Target, the FAD assembly factor SdhE from Chromatiaceae: MDHATAHLSGSSAIDEEEKRRLRWSCRRGLLELEHLLGGFLDTGFERLSPAERQAFTALLAEDDQRLNDWFFGRSLPCDPQRRALIARILAEVSVLPPPADP

Starting binder, a nanobody: QVQLQESGGGLVQAGGSLRLSCAASGTFPRIILWGWYRQAPGKEREFVAAITLNGEEVYADSVKGRFTISRDNAKNTVYLQMNSLKPEDTAVYYCAVKGLDLDDLVAYAYWGQGTQVTVSS

Predicted starting complex, target first:
């Protein structure tokens, strides 16, 4: 049985402890923000390069108000990589549909 | 609410090109991202390409290098130029705006009705 020694050389796999830590770091006092960050961890994080993964981890260290301002267009981070990452998260993770009534 | 109308879909041979348009009207939210998604039969809707308020372009890996998004602010329209089309690009393409609603200050996604793109081999 060889699975345990199979290729982990690509650094594309995430171990269970790191995944749990990142999941915990996605928890937020604002539900929309938690949805965006957690949703991206589930659907997009593993496709990121190692440098982009580090950028996502660093993004999770920012406080809720700063992240809310960035994700919802009230301000922009100075770092182009961070701007691109936020744009990718917004693009790939669903947000709420508007209320049905016009 | 903002209303989105896609156009430009159709039938095209593999290797060909199409240009999709998405015209916006009505009450605009504070747009954070404006772009295109697609849904093939039996599959989940997936991201294709988008452009942000500050002009950042984002592409899915499967279309990078073949598709180009652009925006004409005077016409309130975004375009998706699709080159080198493949049968696997066959889907209904939806225009979407993600933005902050100015009345309740909550972020929403607003969707168009979709336009069919069929790529034959």
């Amino acid at each position: 049985m060889d699975h345990a020694t199979a290729h982990l050389s690509g650094s594309s796999a995430i171990d269970e402890e790191e995944k749990r830590r990142l999941r915990w770091s996605c928890r937020r006092g604002l539900l929309e923000l938690e949805h965006l960050l957690g949703g991206f961890l589930d659907t997009g994080f593993e496709r990121l390069s190692p440098a982009e993964r580090q950028a996502f981890t660093a993004l999770l260290a920012e406080d809720d108000q700063r992240l809310n301002d960035w994700f919802f267009g009230r301000s922009l981070p100075c770092d182009p990589q961070r701007r691109a990452l936020i744009a990718r998260i917004l693009a790939e993770v669903s947000v709420l549909p508007p209320p049905a009534d016009p | 609410q903002v209303q989105l109308q896609e156009s430009g879909g159709g039938l095209v041979q593999a290797g060909g090109s199409l240009r999709l348009s998405c015209a916006a009207s009505g009450t605009f939210p504070r747009i954070i991202l404006w772009g295109w998604y697609r849904q093939a039969p039996g599959k989940e809707r997936e991201f294709v390409a988008a452009i942000t308020l500050n002009g950042e372009e984002v592409y899915a890996d499967s279309v990078k290098g073949r598709f180009t998004i652009s925006r004409d602010n005077a016409k309130n329209t975004v375009y998706l130029q699709m080159n080198s089309l493949k049968p696997e690009d066959t889907a209904v393409y939806y225009c979407a705006v993600k933005g902050l609603d100015l009345d309740d200050l909550v972020a929403y996604a607003y969707w168009g009705q979709g336009t069919q793109v069929t790529v034959s081999s």

Residues are numbered sequentially along each chain, not by an antibody scheme, and every replacement is made in the binder. The site on SdhE includes helical residues such as L31, E32, F72, R83, A87, L90 and A91, along with loops around G73 and from V93 to P99. All structures and binding outcomes here come from computation, not measurement.

## Round 1: position 30

R to P at position 30 replaces a CDR1 arginine that hydrogen-bonds to the backbone of target G73. The variant is predicted to bind worse. Proline makes no lasting contact, and binder Y108 also loses target P97. Proline cannot donate a hydrogen bond and restricts the loop, either of which may matter.

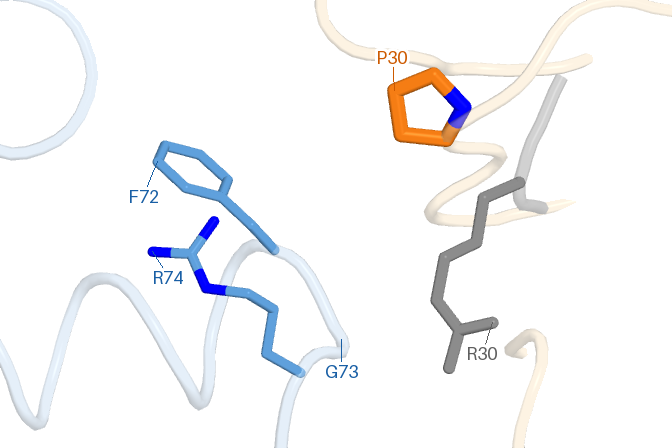
R to P at position 30 near target F72, G73 and R74, with the old side chain gray, the new one orange and target residues blue. Only one of the repeated predictions is pictured each time, with dashes for its possible hydrogen bonds; the text follows the consensus of the predictions, so the two can differ.

## Round 2: positions 56 and 107

E to R at position 56 alters a CDR2 residue salt-bridged to target R83, and A to G at position 107 trims a CDR3 residue resting on target F72. The pair is a far poorer predicted binder. No reliable pose emerges. Setting arginine against arginine could be costly, as could losing the alanine's methyl group, but the effects cannot be separated.

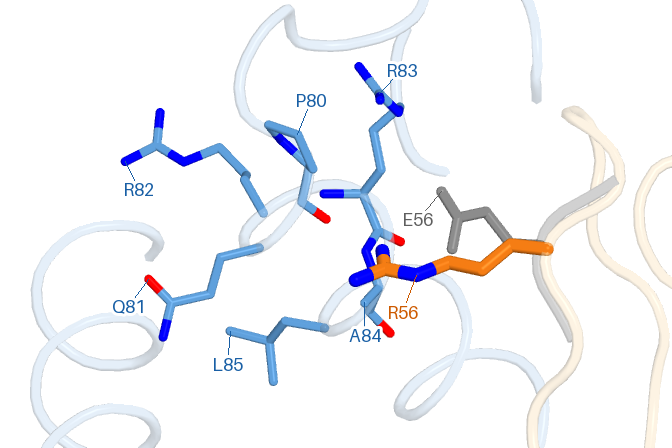
E to R at position 56, overlaid on the earlier pose, near target P80, R83 and A84.

## Round 3: positions 30 and 107

R to V at position 30 removes the side chain bonded to target G73, while A to E at position 107 puts a charge where alanine meets target F72. By the model, this variant is much less likely to bind. Its placement is uncertain. A carboxylate may sit badly between the target's aromatic ring and acidic E32, though the lost arginine could also contribute.

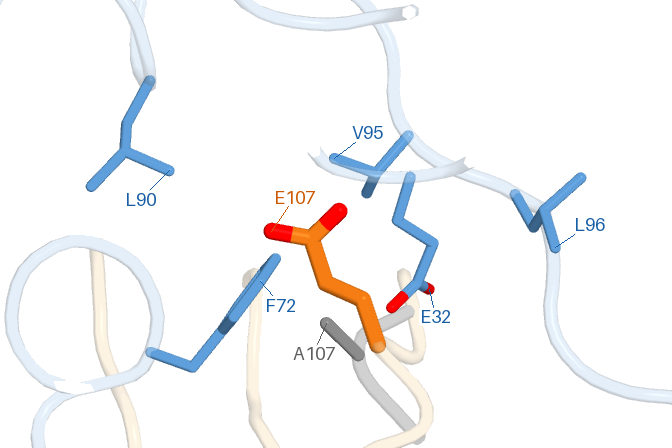
A to E at position 107, overlaid on the earlier pose, near target E32, F72 and L90.

## Round 4: position 54

N to L at position 54 changes a CDR2 residue lying against target L76. The result is a poorer predicted binder. The model cannot place it with confidence, so contacts offer no explanation, although leucine beside leucine is chemically reasonable.

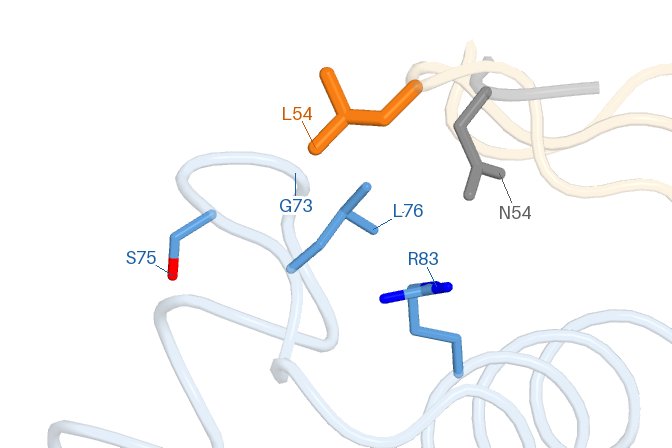
N to L at position 54 near target G73, S75 and L76.

## Round 5: positions 33 and 108

L to W at position 33 enlarges a CDR1 residue touching target L90 and A91. Y to F at position 108 takes the hydroxyl from a CDR3 ring lying along target L96 to P99. The variant is predicted to bind far worse, and it has no dependable pose. Tryptophan may be too bulky against the helix, but the missing hydroxyl cannot be ruled out.

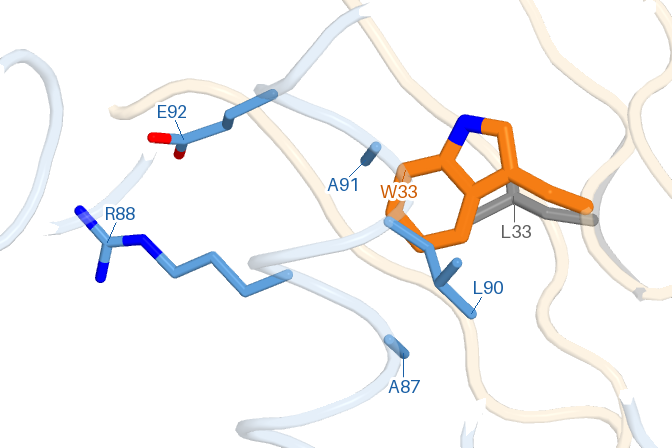
L to W at position 33, overlaid on the earlier pose, near target A87, L90 and A91.

## Round 6: position 106

V to R at position 106 changes a CDR3 residue that only grazes target E32. This design is predicted to bind better and becomes the best design so far. The arginine brushes target L31, E32 and L96. Its positive charge plausibly complements E32, although no salt bridge appears.

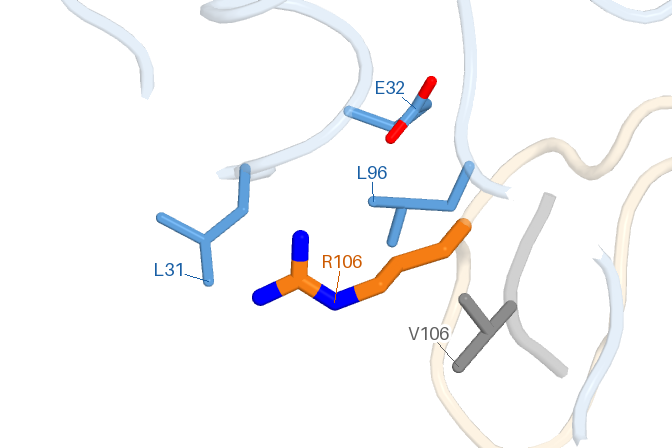
V to R at position 106, with the old binder overlaid on the new pose, near target L31, E32 and L96.

## Round 7: positions 32 and 108

I to E at position 32 affects a CDR1 contact with target F72, and Y to R at position 108 replaces the ring along target L96 to P99. Compared with the best design so far, the pair is much less likely to bind, by the model. No convincing complex forms. Both replacements bring charge to nonpolar surfaces, so either could be responsible.

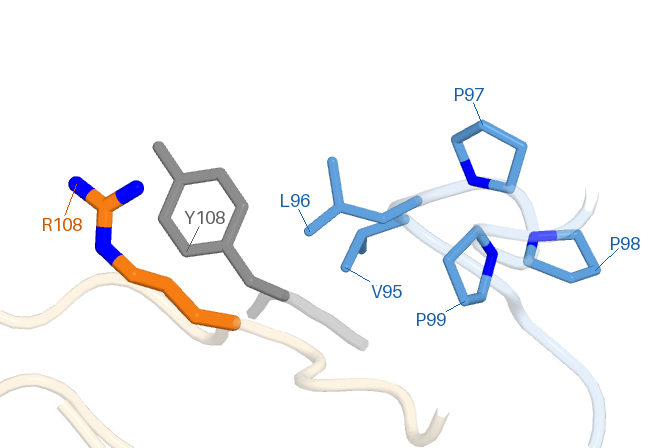
Y to R at position 108 near target L96, P97, P98 and P99.

## Round 8: positions 52 and 98

T to A at position 52 shortens a CDR2 residue touching target A87. K to N at position 98 replaces a CDR3 lysine that touches target V95 and hydrogen-bonds to the backbone of L90, A91 and V93. This is a much poorer predicted binder, with an unresolved pose. Lysine suits the carbonyl oxygens exposed at a helix end, and the shorter, neutral asparagine probably cannot substitute, though position 52 may share the blame.

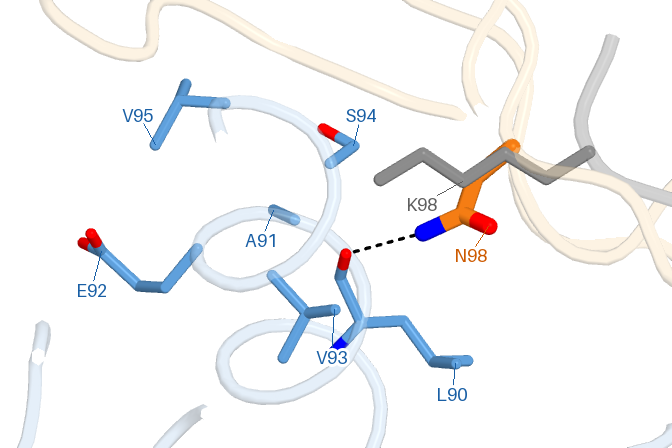
K to N at position 98 near target L90, A91, V93 and V95.

## Round 9: positions 52 and 109

T to E at position 52 places an acid by target A87. A to I at position 109 changes a CDR3 residue whose backbone hydrogen-bonds to that of target L96. The combination is predicted to bind far worse. The model settles on no clear arrangement. Glutamate may fit poorly against the helix, or branched isoleucine may disturb the backbone pairing.

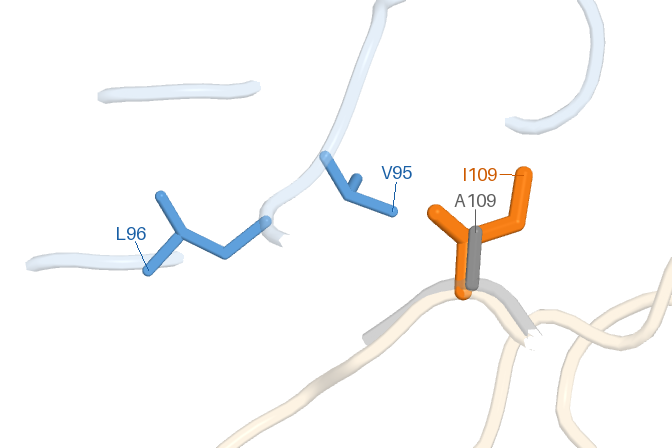
A to I at position 109, overlaid on the earlier pose, near target V95 and L96.

## Round 10: position 106

R to Y at position 106 replaces the arginine that skims target L31, E32 and L96. By the model, the variant is less likely to bind. Tyrosine keeps only a faint contact with E32. Binder L105 gains target L30, but binder Q1, E56 and Y108 lose target P98, A87 and L96, respectively. With valine also behind arginine, charge seems more useful here than bulk.

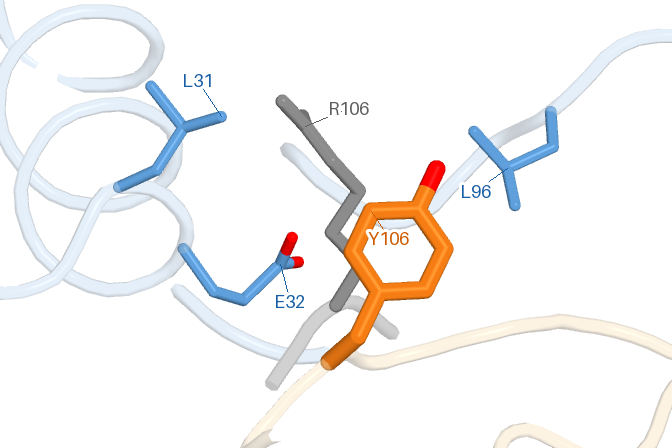
R to Y at position 106 near target L31, E32 and L96.

## Round 11: positions 52 and 109

T to I at position 52 removes the hydroxyl beside target A87, and A to R at position 109 lengthens the residue paired with target L96. The outcome is a far poorer predicted binder, again without a trustworthy pose. Every variant lacking T52 fares badly, which suggests that a small polar side chain suits this spot, but each carries a second replacement.

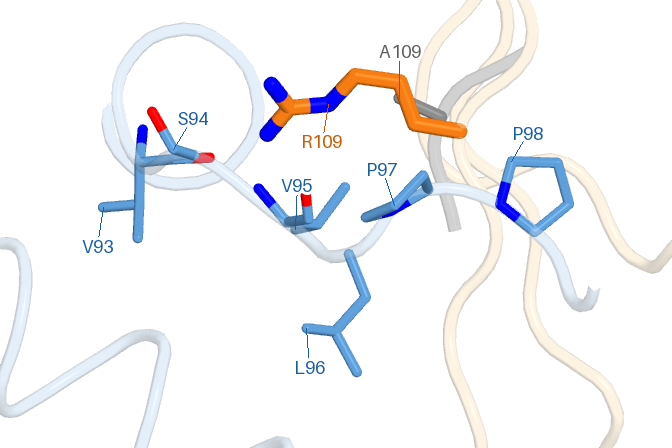
A to R at position 109, overlaid on the earlier pose, near target V95, L96 and P97.

## Round 12: positions 53 and 102

L to S at position 53 changes a CDR2 residue in slight contact with target F72 and G73. L to E at position 102 changes a CDR3 residue with no persistent contact. The pair is predicted to bind better, and both replacements join the best design so far. Serine grazes target G73, and glutamate grazes target R74. Charge attraction or less exposed hydrophobic surface might help, but neither replacement is tested alone.

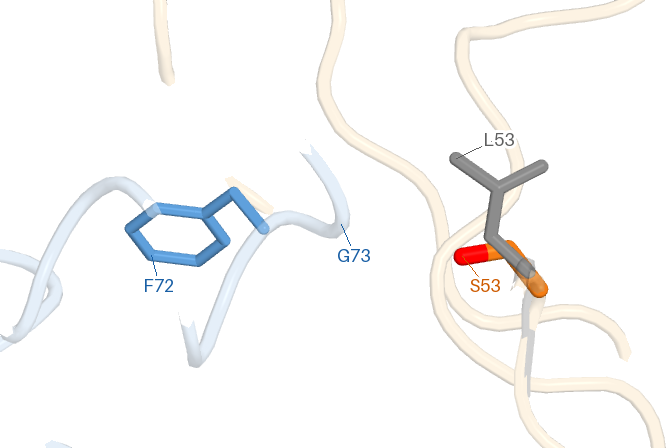
L to S at position 53 near target F72 and G73.

## Round 13: positions 32 and 110

I to L at position 32 reshapes a side chain now touching target F72 and L90, while Y to N at position 110 removes a CDR3 ring against target P98. This variant is a poorer predicted binder. Leucine retains only F72, and asparagine holds no contact. Binder Q1 and Y108 lose target P98 and L96, and binder R30 loses a hydrogen bond to the backbone of target F72. Looser packing at either position could account for the decline.

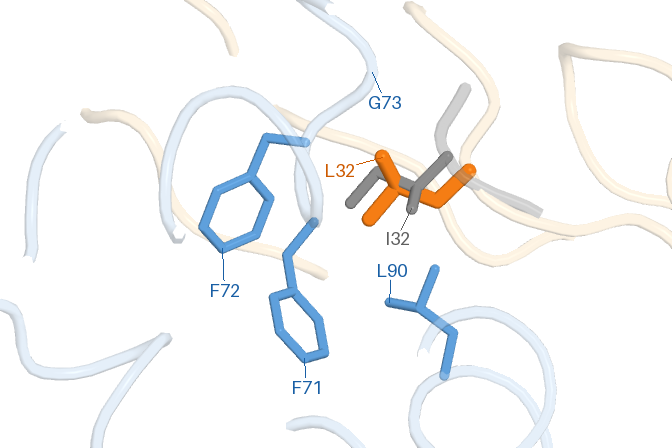
I to L at position 32 near target F72 and L90.

## Round 14: positions 28 and 107

F to T at position 28 changes a CDR1 residue without a regular target contact. A to L at position 107 enlarges a residue that now only brushes target E32, V95 and L96. The model finds the pair more likely to bind, and it becomes the best design so far. Threonine stays clear of the target, while leucine nestles against target F72 and V95 and hydrogen-bonds through its backbone to E32. Filling this nonpolar space is the likelier reason, though an indirect effect of position 28 remains possible.

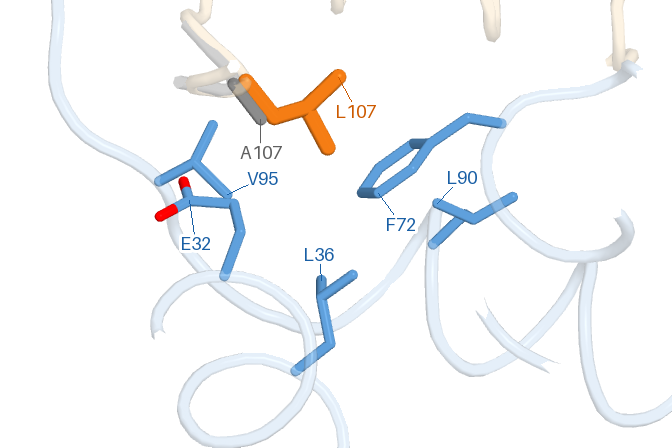
A to L at position 107 near target E32, F72 and V95.

## Round 15: position 107

L to M at position 107 exchanges the leucine touching target F72 and V95 and bonded to E32. Predicted binding is about the same, so leucine stays. Methionine keeps the backbone hydrogen bond and leans instead on target E32, L36 and L90. The space appears to accept more than one sizeable nonpolar shape.

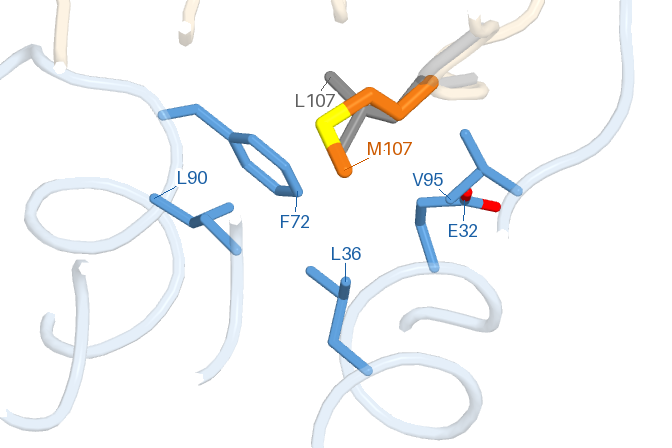
L to M at position 107 near target E32, L36, F72, L90 and V95.

## Round 16: positions 54 and 109

N to L at position 54, beside target L76, returns together with A to E at position 109, the backbone partner of target L96. The variant is predicted to bind about as well, and neither replacement is kept. Leucine touches target G73, S75 and L76, while glutamate preserves the backbone bond and meets target S94 and V95. The added contacts bring no net gain. Since this leucine fares worse in round 4, its effect may depend on the surrounding sequence or be offset by the glutamate.

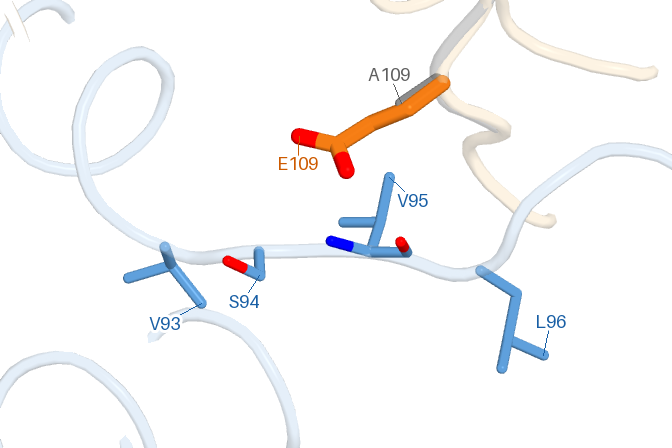
A to E at position 109 near target S94, V95 and L96.

## Round 17: position 33

L to Y at position 33 puts a ring in place of the leucine against target L90 and A91. The design is predicted to bind worse. Tyrosine keeps both contacts, but binder Y37 loses its hydrogen bond to the backbone of target A91, and binder F47 and V58 lose target E92 and R88. The larger side chain probably pushes its neighbours off the helix, consistent with the tryptophan variant in round 5.

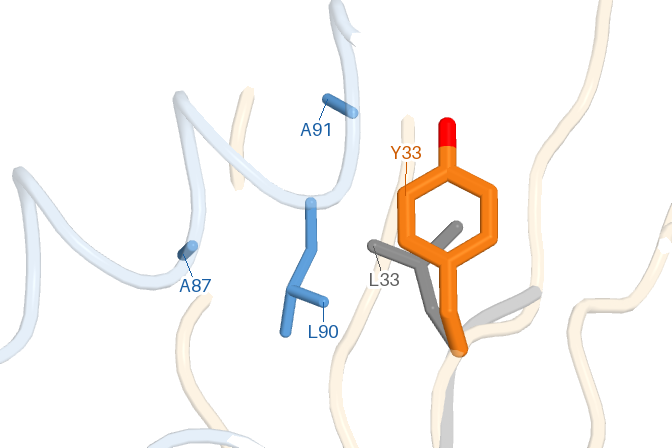
L to Y at position 33 near target A87, L90 and A91.

## The resulting design

The best design overall comes from round 14: QVQLQESGGGLVQAGGSLRLSCAASGTTPRIILWGWYRQAPGKEREFVAAITSNGEEVYADSVKGRFTISRDNAKNTVYLQMNSLKPEDTAVYYCAVKGLDEDDLRLYAYWGQGTQVTVSS

It carries T28, S53, E102, R106 and L107. It is predicted to bind far better than the starting nanobody, with a confidently modelled interface.

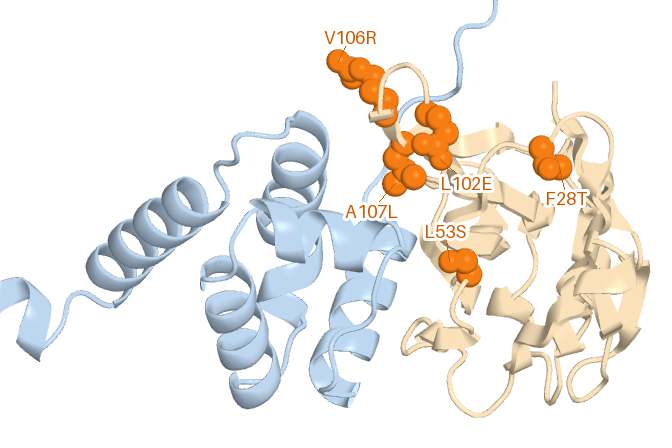
The whole final complex, with the target pale blue, the binder pale orange and side chains that differ from the start as orange spheres.

The predictions favor a nonpolar core built from binder I32, L33, L100 and L107 against target F72, L90, A91 and V95. Position 107 takes leucine or methionine, whereas position 33 does better with leucine than with an aromatic ring. Binder Y37, F47, T52 and V58 line the target helix from A87 to E92, and the tyrosines at 108 and 110 cover the proline-rich tail.

Around this core, the favored designs keep hydrogen bonds to the target's backbone from binder R30, Y37 and K98, and from the main chain at position 109. They also place opposite charges together: binder E56 with target R83, R106 near target E32 and, more tentatively, E102 near target R74.

The predictions argue against proline at position 30 and extra bulk at position 33. Charges at 32, 107 or 108, a reversed charge at 56, and the loss of T52 or K98 also look best avoided, though that evidence comes only from paired replacements.